# Tuning a minibinder against Fe2+ transport system protein A

The target is Fe2+ transport system protein A from Pleurocapsales.

Target sequence: MLTQGFTVQYSPLDFLATKTQGVIMAIRNKDERVVKKLLAMGVHKGMHITLEQRFPSFLIKVGRTRIAIDRDIARSIKVRVIGK

Starting binder: SKEEEERFRKTANLIERIKQPIQQGDEKAALKAVDNVRKKYPNASKKLVKKLRKLVKKTVKIVKSGKDSEDDYFDAMDEVYDAAEEIFKDLEKQ

The two are predicted to dock like this:
Amino acid sequence: MLTQGFTVQYSPLDFLATKTQGVIMAIRNKDERVVKKLLAMGVHKGMHITLEQRFPSFLIKVGRTRIAIDRDIARSIKVRVIGK
Amino acid sequence: SKEEEERFRKTANLIERIKQPIQQGDEKAALKAVDNVRKKYPNASKKLVKKLRKLVKKTVKIVKSGKDSEDDYFDAMDEVYDAAEEIFKDLEKQ
């Protein structure tokens, strides 16, 4: 029996609390150069991601890599929260 | 800054109350959460709350359509996030 009524909570990265762990479900940005740059840095669907810092800039950890991004890029990354 | 942190906190709290009813397709509950904004913040712009209300209705429609259109949901929710933050950004100017 499939789990009915469960809603996968997708949140843009810029609205996650710090230290929140998640899985990247989508990257949605109209500028394909941004998407290509994220892919080149190893930021893609399926990767585990943690938001480590919100201010002065968004610092994310993807795999073993830490990357500083601006808020527009953080909004583009849609995350399913998996941990505290 | 402390002002940016407080705006984030208020916006996140509002979004949390709206998102669950949206995801359940419960328009009545979602709109009630939006309408409560002016009860908690009487000086919130009526125009901006009305804008948020329209975007929430649109997003509930997307959820209720039954289509597997996560892209449409994400686009609509981005507008909801922006509209919610705009309310608190406007309050800061007052």

All structures here are models, so every effect on binding is a prediction rather than a measurement.

## Around the target's F55 and F15

The first candidate swaps E4->L in binder helix 1 and D68->G in the loop before helix 4, and its predicted affinity is higher than the starting design's. Position 4 lies against target F55 before and after, but leucine plausibly suits an aromatic ring better than glutamate does. G68 grazes target L2, where aspartate had no lasting contact, and binder F8 and Q23 pick up target F58 and the V8 backbone, respectively. Either swap could be responsible, and both enter the baseline.

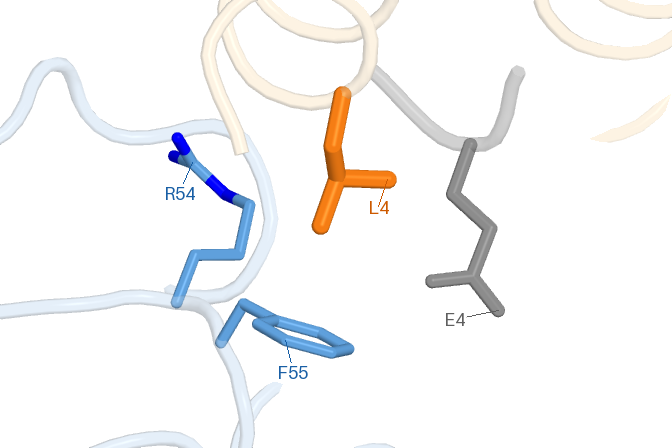
E4->L beside target R54 and F55, with the old side chain in gray, the new one in orange and target residues in blue. Throughout, dashed lines are the polar contacts of just the one model drawn; a bond that most other predictions lack is treated as absent in the text.

Pairing L4->Y with D82->P ranks worse than the baseline. Tyrosine keeps target F55 and also reaches R54, but position 82 in helix 4 loses its salt bridge to target R75, and binder D78 stops resting against that arginine. Proline also tends to disrupt helices, making it the likelier culprit. Neither swap is kept.

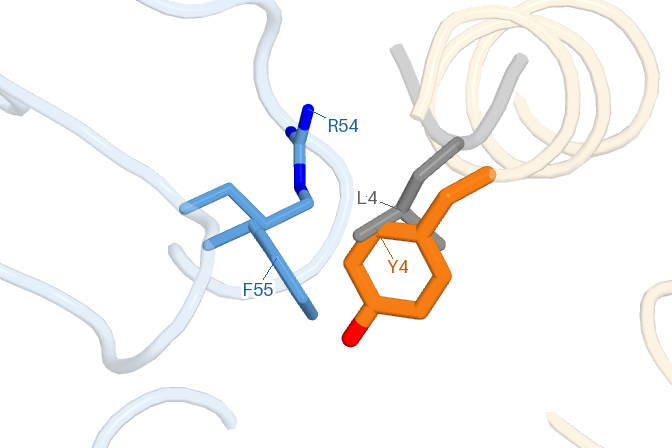
L4->Y with target R54 and F55.

A12->S, alone in helix 1, scores below the baseline. Both side chains only brush target F15, so the contacts don't explain the drop. Serine's weaker preference for helices, or a hydroxyl beside a nonpolar ring, may be the cost. Alanine stays.

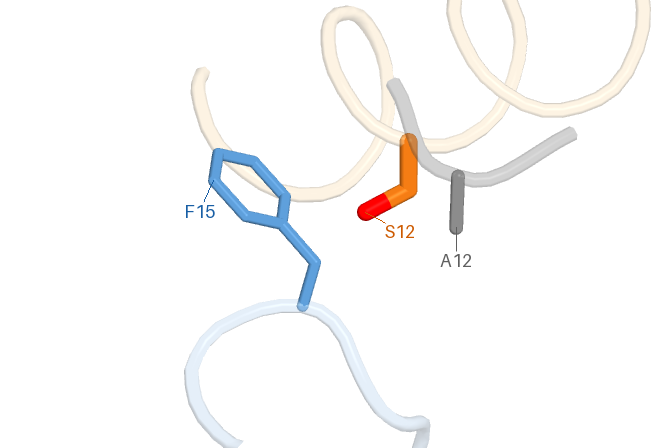
A12->S next to target F15.

The combination of V63->A in helix 3 and E85->D in helix 4 is computed to be unfavorable. Alanine skims target L2, whereas valine had no consistent partner. Aspartate retains both of glutamate's interactions, the contact with target F15 and the salt bridge to R71. Binder Q23 loses some contact with target V8, but nothing clearly accounts for the result, and the baseline stands.

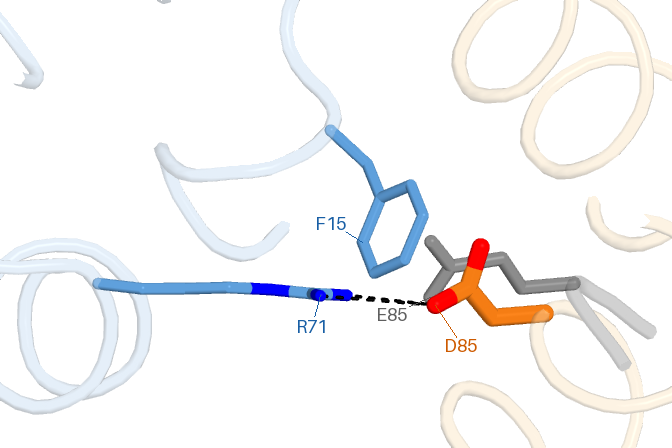
E85->D with target F15 and R71.

With F8->W and E85->K, predicted affinity is far lower. Binder F8, in helix 1, nestles among target D14, F15, R54, F58 and R71, while tryptophan keeps only F15, perhaps because its larger ring fits poorly. Lysine at 85 gives up F15 and the R71 salt bridge and pairs with target D14 instead. That new bridge doesn't rescue the candidate, and both swaps are dropped.

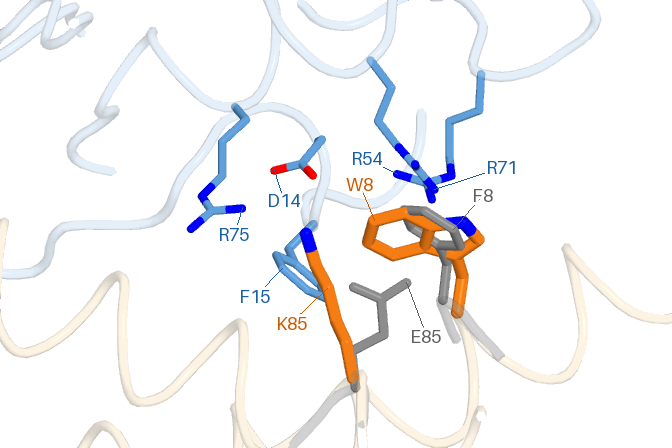
F8->W and E85->K near target D14, F15, R54, R71 and R75, with the old binder laid onto the new pose.

## The charged surface and the helix 1 face

The single swap D78->Q in helix 4 scores far below the baseline. Aspartate forms salt bridges with target R75 and K78; glutamine still leans on R75 but forms neither bridge. Helix 1 is affected too, as binder E5 loses its bridge to target R54 and F8 loses target D14 and F58. The inference is that this basic patch needs a negative charge, which a neutral amide cannot supply. D78 remains.

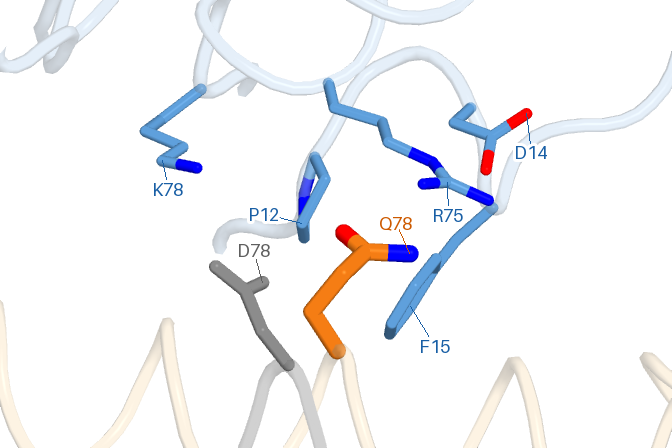
D78->Q among target P12, D14, F15, R75 and K78.

A candidate carrying E5->L, Q23->H and Y81->F ranks far worse. In helix 1, leucine still touches target R54 but cannot form glutamate's salt bridge. Histidine moves the backbone hydrogen bond from target V8 to T7 and lies along T7, V8 and Q9. In helix 4, phenylalanine keeps target P12 but trades F15 for Y10. Binder L4 also leaves target F55. The blame can't be divided, and all three swaps are discarded.

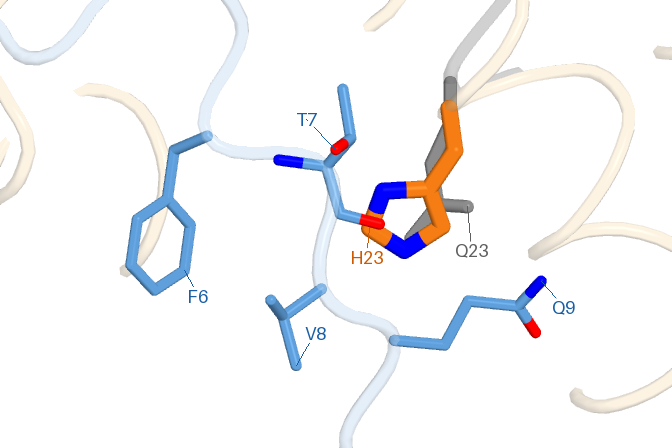
Q23->H along target F6, T7, V8 and Q9.

F8->Q by itself gives a much lower predicted affinity. Of the target residues around the phenyl ring, glutamine retains only R54, losing D14, F15, F58 and R71. Binder T11 also slips off target F15, and binder D78 loses its bridge to target K78. Taken with the tryptophan candidate, this suggests that the site favors a nonpolar ring of about phenylalanine's size. F8 is retained.

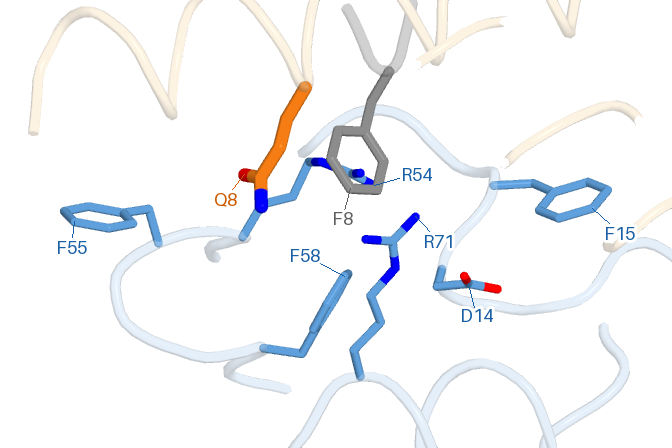
F8->Q with target D14, F15, R54, F55, F58 and R71.

## Along the target's N-terminal stretch

On its own, V63->Q in helix 3 scores above the baseline. Neither residue keeps a consistent contact with the target, and binder Q23 actually loses its hydrogen bond to the target V8 backbone. The contacts therefore offer no explanation for the gain. Q63 joins the baseline.

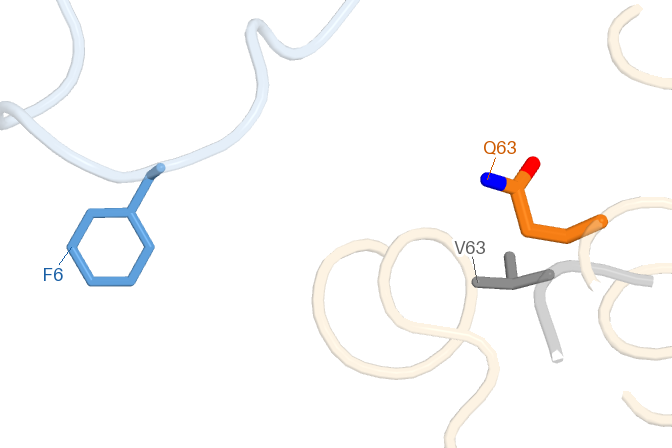
V63->Q shown with target F6.

Swapping K19->Y, F74->W and Y81->W together is computed to be highly unfavorable. In the baseline, K19 in helix 1 hydrogen-bonds to target S11 and the Y10 backbone. On helix 4, F74 sits against target Y10, R28 and K78, and Y81 against P12 and F15. The candidate yields no reliable docked arrangement, so its contacts can't be interpreted. The added bulk may crowd the interface, and none of it carries forward.

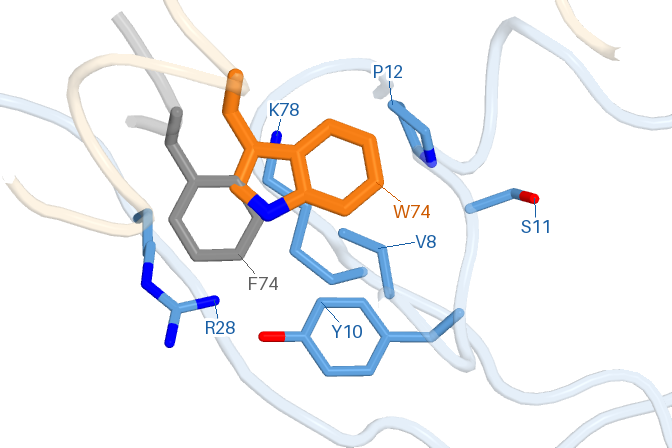
F74->W with target V8, Y10, S11, P12, R28 and K78.

With K40->E, Q63->V and E70->L, the design ranks better. Position 40, in helix 2, stays clear of the target. The restored valine now rests on target F6, which glutamine did not. In helix 4, leucine settles against target Y10, which glutamate only grazed. Binder Q23 gains a main-chain hydrogen bond with target F6, and binder E5 and F8 gain target F55, though K19 loses target S11.

Better nonpolar cover for the target's aromatic rings is a plausible reason. Valine had just ranked below glutamine, so its value may depend on the accompanying swaps. All three enter the baseline.

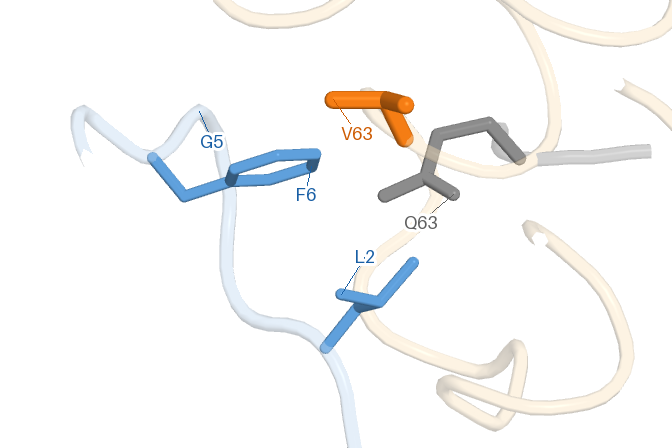
Q63->V near target L2, G5 and F6.

The set K19->L, L70->I and E85->H scores far below this baseline. L19 touches target Y10 but cannot donate lysine's hydrogen bond to its backbone. I70, branched closer to the main chain than leucine, loses Y10 altogether. H85 makes a hydrogen bond to target R71 in place of a salt bridge. The binder also sits differently, and its Q23 loses the main-chain bond with target F6. Any of these could contribute, and the set is dropped.

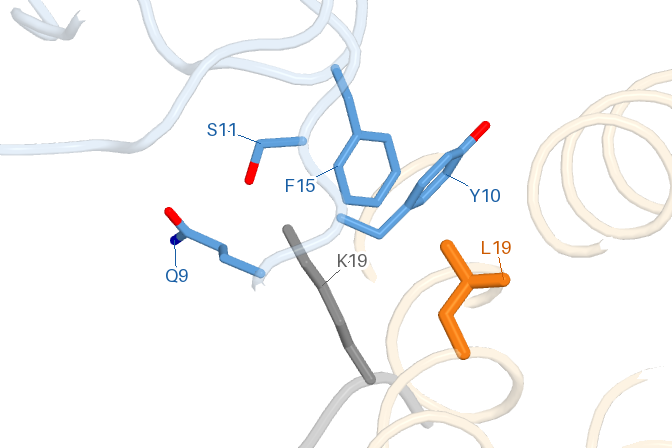
K19->L with target Q9, Y10, S11 and F15.

## Helix 4, its loop and the neighboring contacts

Predicted affinity is much lower for G68->V, Y73->L and Y81->S. The loop glycine now has a backbone hydrogen bond with target L2, which disappears with valine. Binder Y73 spans target L2, F6 and Y10, whereas leucine reaches only Y10. Serine leaves target P12 and F15 for R75. The binder moves on the target, with its L4 and E5 coming off F55. Losing the broad surfaces of both tyrosines may contribute, and the baseline is unchanged.

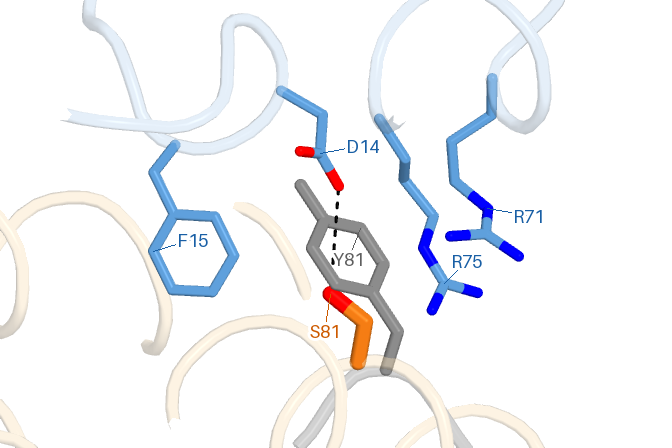
Y81->S near target D14, F15, R71 and R75, with the old binder laid onto the new pose.

Combining A12->L, G68->S and F74->L ranks worse. Despite its size, L12 only brushes target F15, against which the baseline's alanine now sits snugly. S68 loses the backbone bond to target L2 and just skims F6. L74 keeps target Y10, M25, R28 and K78 but loses A26. Binder Q23 also gives up backbone bonds to target F6 and V8, so a looser hold on the N-terminal stretch may matter. These swaps are set aside.

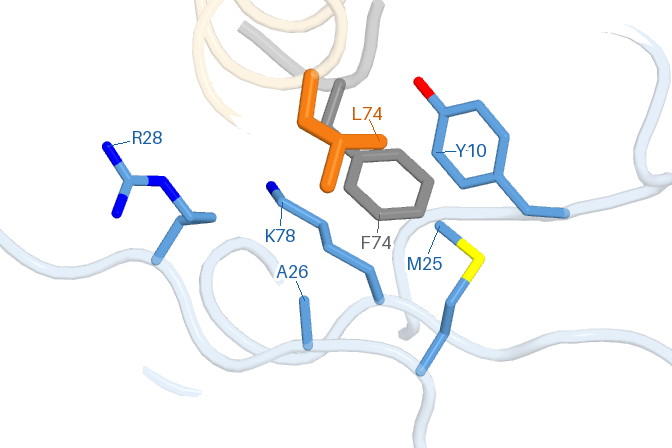
F74->L with target Y10, M25, A26, R28 and K78.

G68->I, Y81->L and D82->W together are computed to be strongly unfavorable. Isoleucine touches target L2 but lacks glycine's backbone bond, perhaps because the loop needs glycine's flexibility. L81 keeps target F15 and trades P12 for R75. W82 lies against target D72 and R75 without a salt bridge, though binder E85 picks one up with R75. Binder K19 and Q23 lose backbone bonds to target Y10 and F6, respectively. Nothing is carried forward.

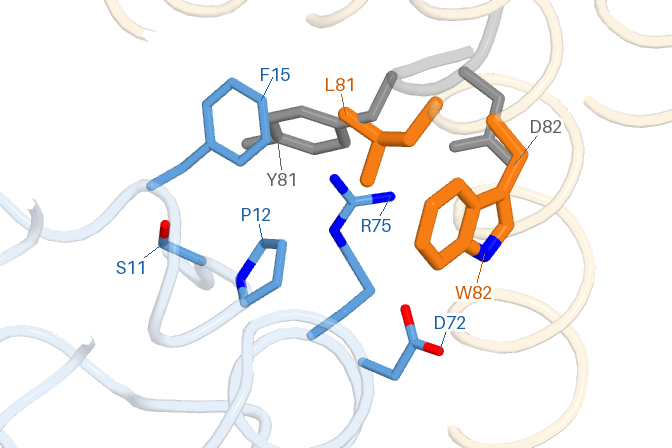
Y81->L and D82->W with target S11, P12, F15, D72 and R75.

A candidate with E5->R, K19->N and D82->Q scores far below the baseline. Arginine keeps glutamate's contact with target F55 but brings positive charge near target R54. The shorter asparagine only grazes target Y10, without lysine's backbone hydrogen bond. Glutamine loses the R75 salt bridge and finds no regular partner, and binder L4 leaves target F55. Poorer charge matching is a plausible contributor, and the baseline holds.

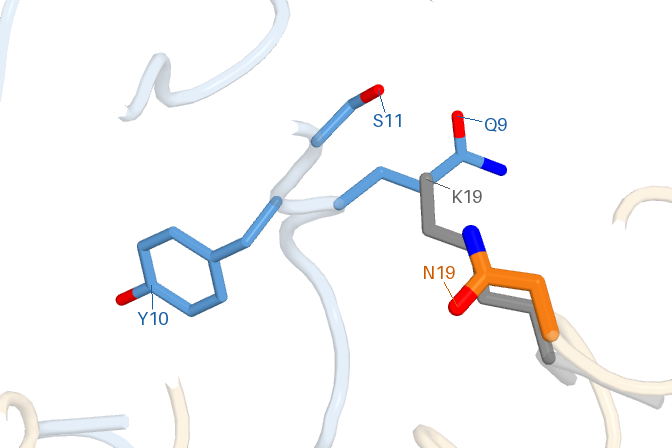
K19->N with target Q9, Y10 and S11.

## The whole interface

The best design overall carries E4->L, K40->E, D68->G and E70->L, with position 63 back at valine. It ranks far better than the start, and its interface is predicted with confidence.

Final binder: SKELEERFRKTANLIERIKQPIQQGDEKAALKAVDNVRKEYPNASKKLVKKLRKLVKKTVKIVKSGKGSLDDYFDAMDEVYDAAEEIFKDLEKQ

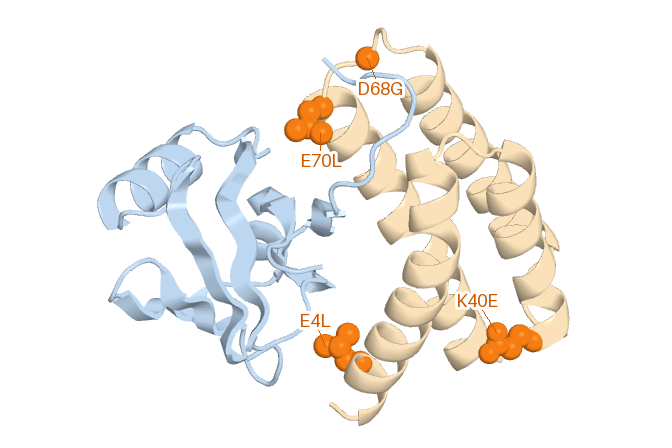
The final complex, with the target in pale blue, the binder in pale orange and side chains that differ from the start as orange spheres.

The predictions favor nonpolar cover for the target's aromatic residues. The clearest case is binder F8, between target F15, F55 and nearby charged side chains. Binder L4 covers target F55, while T11, A12 and Y81 meet F15. Binder L70, Y73 and F74 gather around target Y10, and V63 meets F6, although glutamine ranked better there in an earlier background.

They also favor acids along helix 4: D71 and D75 for target R28, D78 for K78, D82 for R75 and E85 for R71. Only D78 was tested alone, and D71 and D75 were never changed.

Along the target's N-terminal stretch, the favored pattern is hydrogen bonding to its backbone: binder G68 to L2, Q23 to F6 and V8, Q24 to F6, and K19 to Y10.

Single swaps argue against a neutral amide at binder position 8 or 78 and against serine at 12. Every candidate that replaced K19, G68, F74, Y81, D82 or E85 also ranked worse, though always with several swaps at once. On that weaker evidence, the predictions favor keeping those residues and not trading their hydrogen bonds or salt bridges for extra bulk.